The target was a DUF4145 domain-containing protein from Oomycota. Its binding site was a largely helical surface bearing acidic, basic and hydrophobic side chains.

Target sequence: MGNVSSKNGFVYSANDYQLAIEASKELEFLLETHFGAHGQGLHERVSSVETSIPVPTVRSIRYVATLRNRLIHDREMRALPDRAMFIKKFDDAMAEINIILEKRRIDAGGGQAPGECIIS

Starting design, a 63-residue minibinder: NPVETPAERNRNMMMIRQAFAHLDAGQLDEARAILEQLERKRRGLSPDVKRRLDLAKEQFALA

Co-folded model of the target and the binder:
């Protein structure tokens, strides 16, 4: 269980390094799994599928990627310069991705819950 | 300046993708070199490439 807050199963760590790394990993996973993204880092994965994602959402994801990369590579940066903005960009990206995925489920007819179709 | 050919546009788009790959790897000098190369020939770039170049520069400024 997370100790600060959670949304959609994502725990917002109080440690900025952990927050940035985990936010980046979550977006990498969603882009790969649901959009067919490829590449080692988050910017690369966005580039591979950016025509499938609204431009404002691409910008939010790239903000997350850039700030996580700064925390990892810039020895003088010891915390997010604006934790609230980082969380906002991450939340905006997650919300838009979830909207896209829900629309796909509805369009495919998967939005129904066929609980009585199971045999055996 | 003549507008890029389709092949030139594809190469320029791949250069922008490579700049982002450099940003992912923390290779800021390499990313900068690509962005400066594209900026030096901005006048010949298509509107799409210009927009993507500006977005990459936005991220580089944050990096």
């Amino acid at each position: 269980m997370g100790n600060v807050s959670s949304k959609n199963g994502f725990v917002y760590s109080a440690n900025d390094y952990q927050l940035a790394i985990e936010a980046s990993k979550e977006l990498e996973f969603l882009l790969e799994t649901h959009f067919g993204a490829h590449g080692q880092g988050l910017h690369e994965r966005v580039s591979s599928v950016e025509t499938s994602i609204p431009v404002p959402t691409v910008r939010s994801i790239r903000y997350v990627a850039t700030l996580r990369n700064r925390l990892i590579h810039d020895r003088e940066m010891r915390a997010l310069p604006d934790r609230a903005m980082f969380i906002k960009k991450f939340d905006d990206a997650m919300a838009e991705i979830n909207i896209i995925l829900e629309k796909r489920r509805i369009d495919a007819g998967g939005g129904q819950a066929p609980g009585e179709c199971i045999i055996s | 300046n003549p507008v890029e050919t389709p092949a030139e546009r594809n190469r320029n788009m791949m250069m922008i993708r490579q700049a982002f790959a450099h940003l992912d790897a923390g290779q800021l000098d390499e990313a900068r070199a690509i962005l400066e190369q594209l900026e030096r020939k901005r006048r010949g770039l298509s509107p799409d490439v210009k927009r993507r170049l500006d977005l990459a520069k936005e991220q580089f400024a944050l990096a």

The binder's helix 1 lay against target G41–S47 and reached R62 and N69, while helix 3 met target E50 and the stretch from R59 to R70. All structures and binding outcomes described here were computed, not measured. Each variant was made from, and compared with, the best design so far (the incumbent). Substitutions always refer to the binder.

## Variant 1

E58S+L62I+A63L was predicted to bind worse than the starting design. Binder I62 added target T66 and L67 to the existing Y63 contact, and binder L63 settled against target T66 and R70. Serine, however, could not maintain binder E58's salt bridge to target R59, a loss that may have outweighed the extra packing.

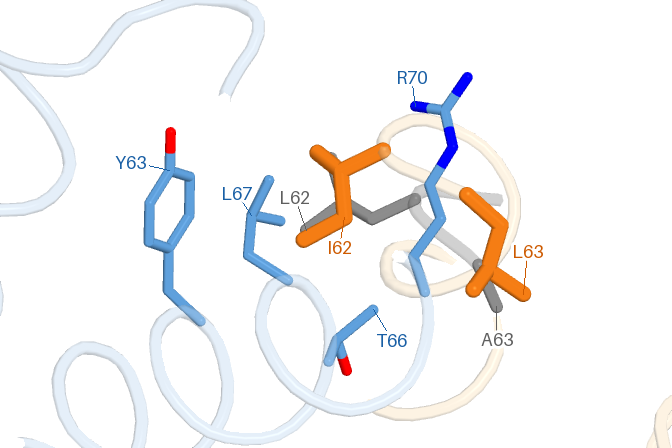
L62I and A63L with target Y63, T66, L67 and R70, showing old side chains in gray, new ones in orange and target residues in blue. Only one of the repeated predictions is pictured each time, with dashes for its possible hydrogen bonds; the text counts only contacts that most of the models share.

## Variant 2

R17I+D24I+E58D was computed to be strongly unfavorable, and no reliable complex emerged. Binder D24 had hydrogen-bonded to the backbone of target L42, H43 and E44, and to target N69. An isoleucine side chain cannot accept such bonds, which made D24I a plausible cause.

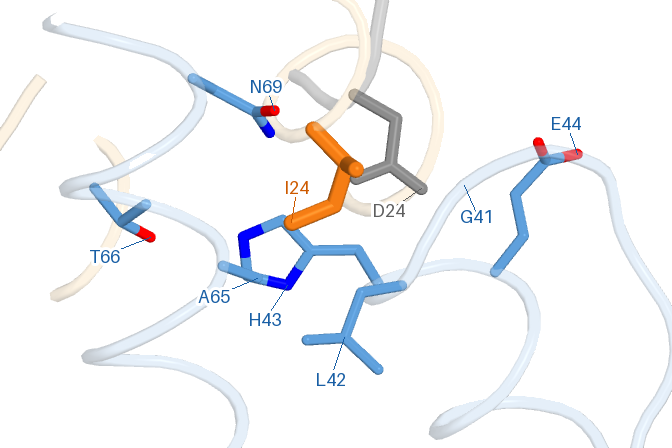
D24I overlaid on the incumbent's pose, with target G41–E44, A65, T66 and N69.

## Variant 3

With E58Y+L62A, predicted binding was far worse and the binder's placement uncertain. Tyrosine removed the charge paired with target R59, while alanine shortened the side chain resting on target Y63. Together they probably loosened helix 3.

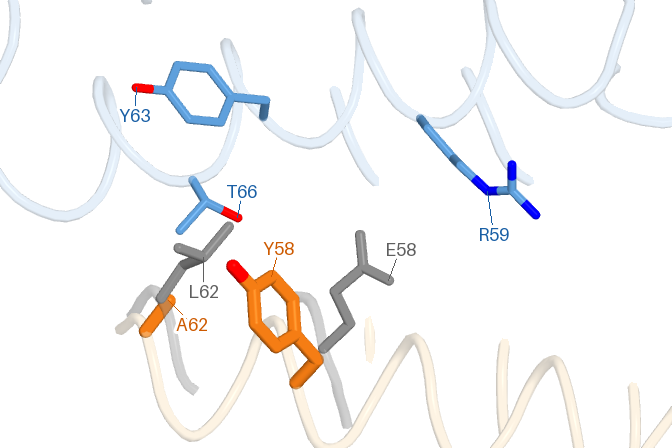
L62A and E58Y with target R59, Y63 and T66.

## Variant 4

L55F+L62I+A63L was predicted to bind much worse. Binder F55 touched target V58, R59 and R62, where leucine had touched only R59, but binder Q59 lost its packing against target R62. Binder I62 and L63 packed as in variant 1, although L63 lacked its backbone hydrogen bond to target R70. The bulky ring may have disturbed its neighbors.

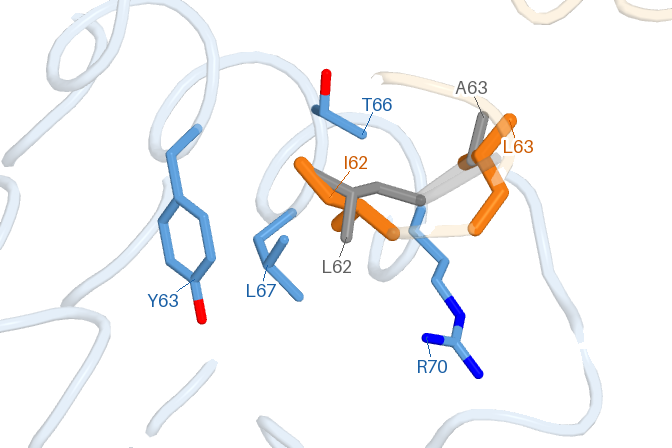
L62I and A63L with target Y63, T66, L67 and R70.

## Variant 5

The combination D24E+L55I+E58I proved highly unfavorable in the computation, which could not dock it convincingly. It lengthened the acid bound to the target backbone and altered both binder residues facing target R59, removing the salt bridge there. These effects could not be separated.

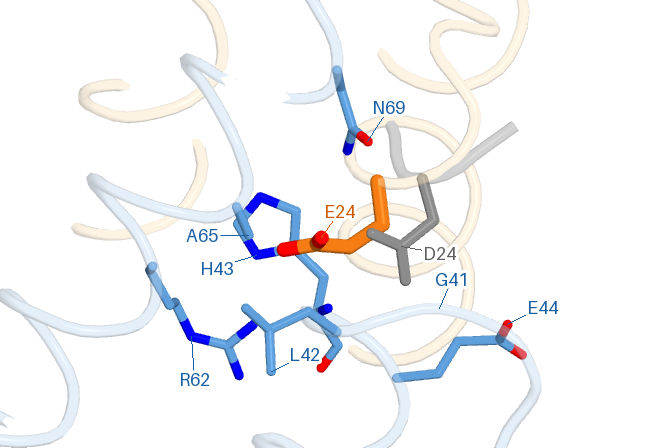
D24E overlaid on the incumbent's pose, with target G41–E44, R62, A65 and N69.

## Variant 6

R17Q+R52F was predicted to bind far worse, without a dependable binding mode. Binder R17 had lain against target S47, and binder R52 had formed a salt bridge with target E50. Losing both positive charges presumably left this acidic edge of the site without a partner.

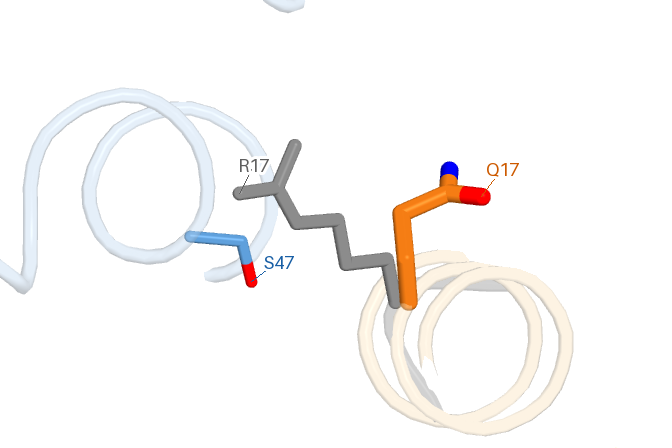
R17Q overlaid on the incumbent's pose, with target S47.

## Variant 7

A large fall in predicted binding followed R17T+L62T, and the complex was left unresolved. Threonine is short and favors helices less than arginine or leucine does. It may have served poorly against target S47 and Y63, the respective partners of the replaced residues.

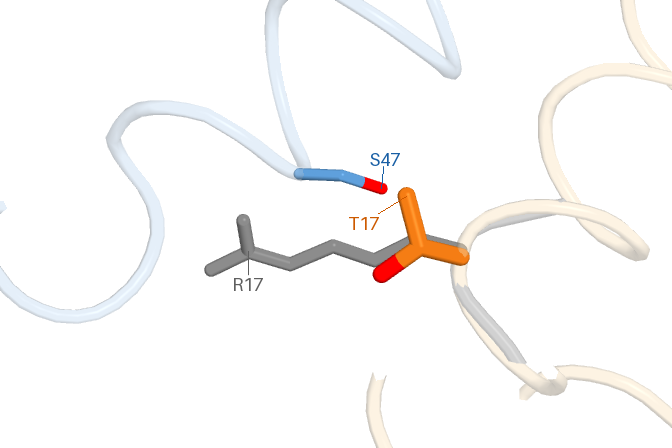
R17T overlaid on the incumbent's pose, with target S47.

## Variant 8

R17Q+F20R+Q59H was computed to be very unfavorable and gave no trustworthy arrangement. Binder F20 and Q59 had both rested against target H43 and R62. Replacing the aromatic ring with arginine would bring a positive charge near target R62, a possible source of repulsion.

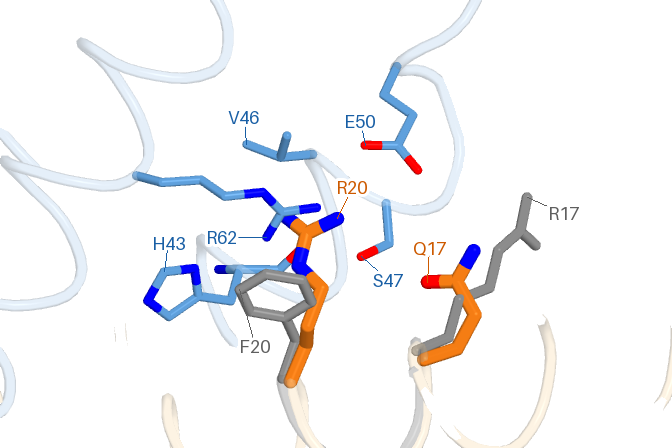
R17Q and F20R overlaid on the incumbent's pose, with target H43, V46, S47, E50 and R62.

## Variant 9

The charge reversals R17D+E58R were predicted to bind far worse, with no credible docking. In the incumbent's geometry, binder D17 would lie near target E50 and binder R58 would face target R59. Both pairings would be expected to repel.

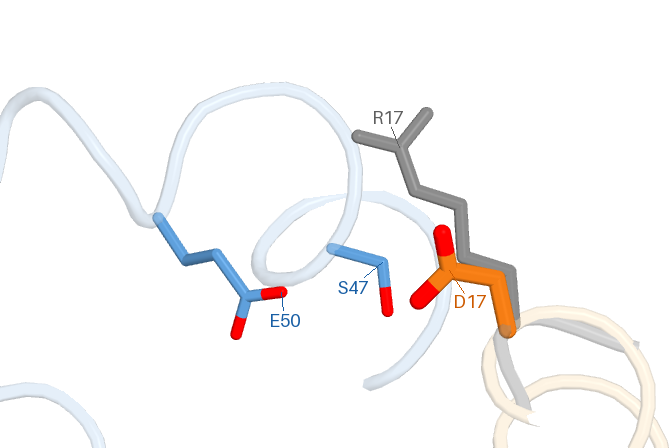
R17D overlaid on the incumbent's pose, with target S47 and E50.

## Variant 10

For A21H+R52F+L62Y, the computed outcome was strongly unfavorable and the interface undefined. Rings replaced the small alanine beside target E44 and the leucine against target Y63, and the salt bridge to target E50 became impossible. Crowding or lost charge could each have contributed.

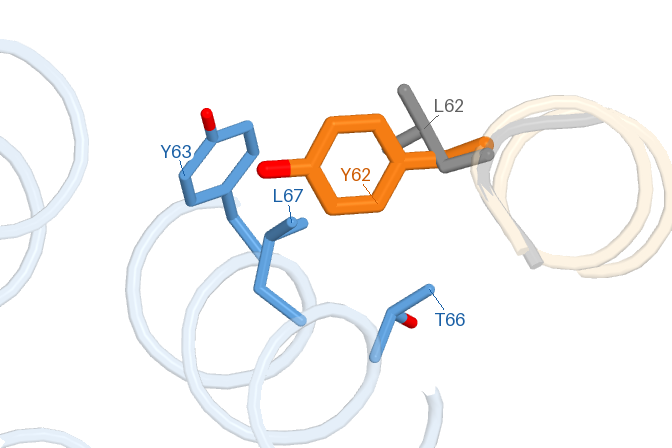
L62Y overlaid on the incumbent's pose, with target Y63, T66 and L67.

## Variant 11

D24E+E58D+A63I was predicted to bind much worse. Binder E24 kept hydrogen bonds to the backbone of target L42 and H43, but lost those to E44 and N69 and approached the like-charged target E28. The shorter binder D58 no longer held target R59. New packing by binder I63 and L62 did not compensate, suggesting that the reach of the acids mattered as well as their charge.

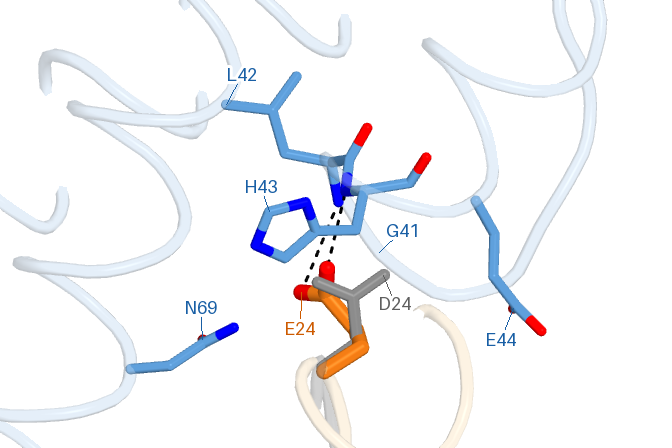
D24E with target G41–E44 and N69.

## Variant 12

A25Y+R52Q was computed to be highly unfavorable. Binder Y25 made new hydrogen bonds to target Q40 and E44, but binder Q52 only grazed target E50, and binder Q59 lost its packing against target R62. The missing salt bridge was a likely contributor.

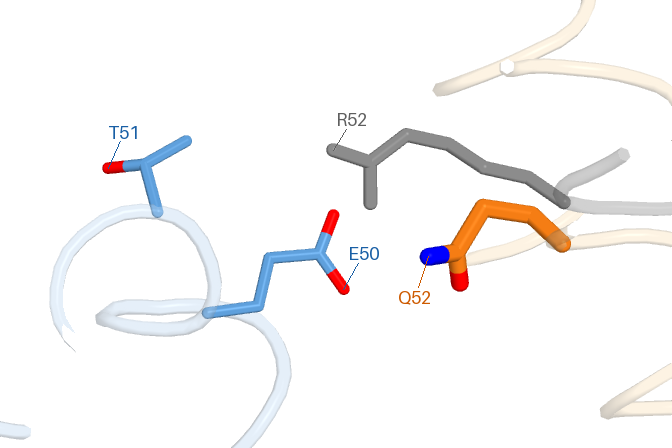
R52Q with target E50 and T51.

## Variant 13

Predicted binding was far worse for F20L+A21Y+Q59E, which could not be placed with confidence. It removed the aromatic ring from target H43 and R62, and put bulk and an extra acid near target E44. Any of these changes could have disrupted the center of the site.

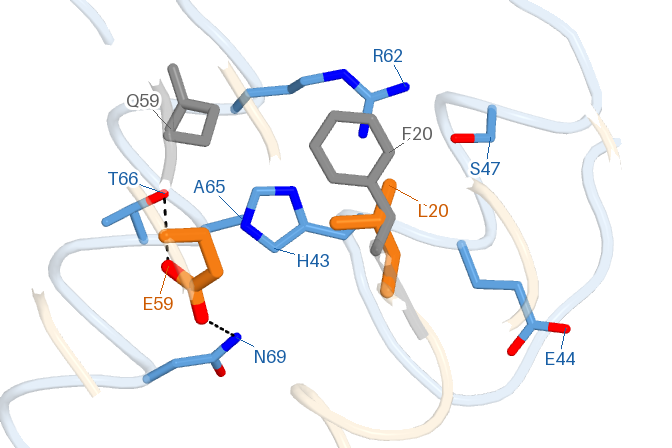
Q59E and F20L with target H43, E44, S47, R62, A65, T66 and N69.

## Variant 14

R17M+L23S was predicted to bind far worse, and no reliable complex was found. Methionine kept much of arginine's length beside target S47 but none of its charge. Binder L23 had bonded to target N69 through its backbone, which serine retains, so the known contacts did not readily explain the result.

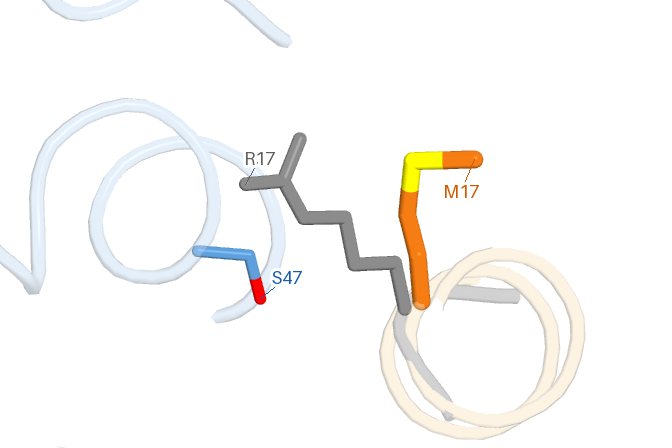
R17M overlaid on the incumbent's pose, with target S47.

## Variant 15

A25K+Q59N was predicted to bind better and became the incumbent. Binder K25, like the alanine before it, only brushed target H73. Binder N59 gave up contact with target H43 but kept the packing against target R62 and the hydrogen bond to T66, and added a bond to the R62 backbone. Binder L62 also reached target L67. The shorter amide probably fitted more closely, although it was not tested alone.

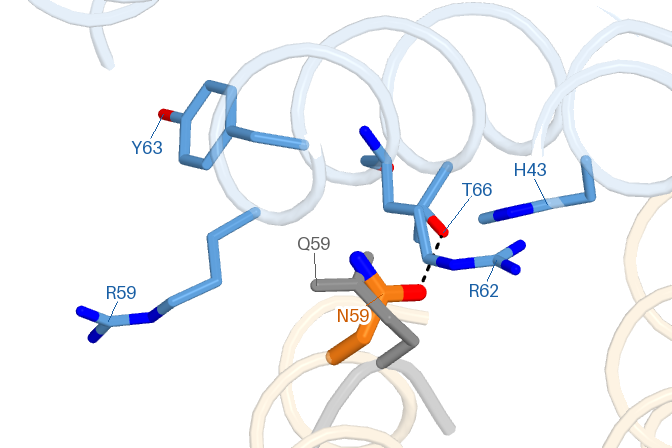
Q59N with target H43, R59, R62, Y63 and T66.

## Variant 16

M13I+F20Y+L55D was computed to be favorable and was carried forward together with A25K+Q59N. Binder position 13 remained off the interface, and binder Y20 preserved the aromatic packing against target H43 and R62. Binder D55 gave up leucine's contact with target V55 and formed a salt bridge to target R59, while that from binder E58 lapsed. Binder R51 now touched target V55, and binder R17 joined R52 in pairing with target E50. The rearranged charge pairs may explain the gain, but no substitution was isolated.

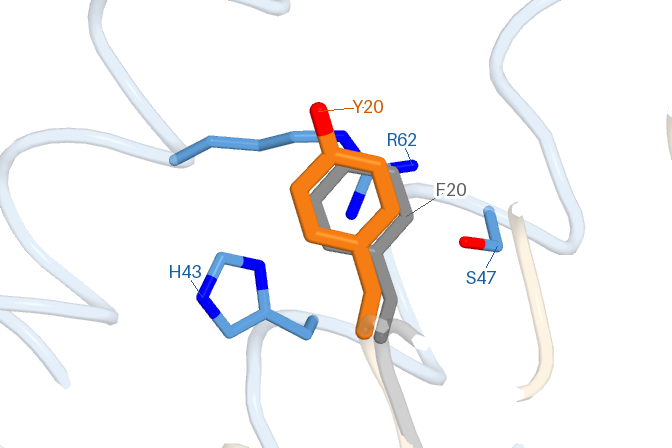
F20Y with target H43, S47 and R62.

## Variant 17

R52N+N59S was predicted to bind much worse than the new incumbent and was discarded. Binder N52 lost the salt bridge to target E50, and binder S59 lost the hydrogen bonds to target R62 and T66. Packing by binder R17, L23 and R51 also diminished. Both replacements appeared too short to engage their partners.

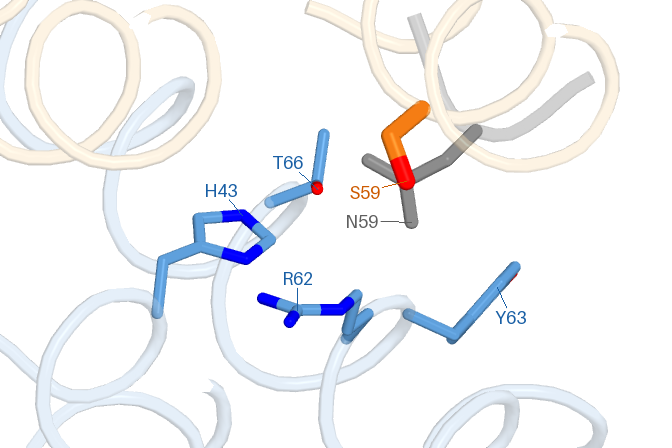
N59S with target H43, R62, Y63 and T66.

## Final design and preferences of the site

The best design was variant 16, carrying M13I+F20Y+A25K+L55D+Q59N. It had a confidently modelled interface and was predicted to bind far better than the starting design.

Final sequence: NPVETPAERNRNIMMIRQAYAHLDKGQLDEARAILEQLERKRRGLSPDVKRRLDDAKENFALA

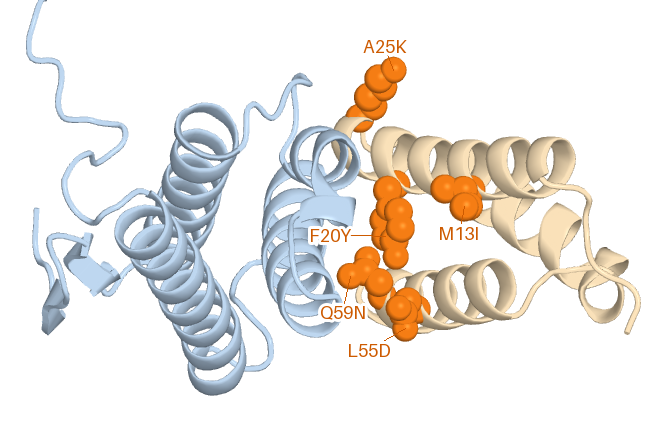
The final complex, with the target in pale blue, the binder in pale orange and side chains differing from the start as orange spheres.

Because substitutions always came in groups, the preferences at single positions remain inferences. On helix 1, the predictions favored aspartate at binder position 24, bonded to the backbone of target H43 and E44 and to N69. They also favored an aromatic ring at 20 against target H43 and R62, a small residue at 21 beside target E44, and leucine at 23. On helix 3, they favored asparagine at binder position 59, bonded to target R62 and T66, and leucine at 62 against target Y63 and L67.

Complementary charges flanked this center in the best model: arginines at binder positions 17 and 52 for target E50, and an acid for target R59, supplied by position 55 in place of 58. The predictions argued against removing either arginine, lengthening or neutralizing binder D24, or leaving target R59 without an acidic partner. Larger side chains at binder positions 21, 55 and 63 appeared only in variants predicted to bind worse, even where they added contacts.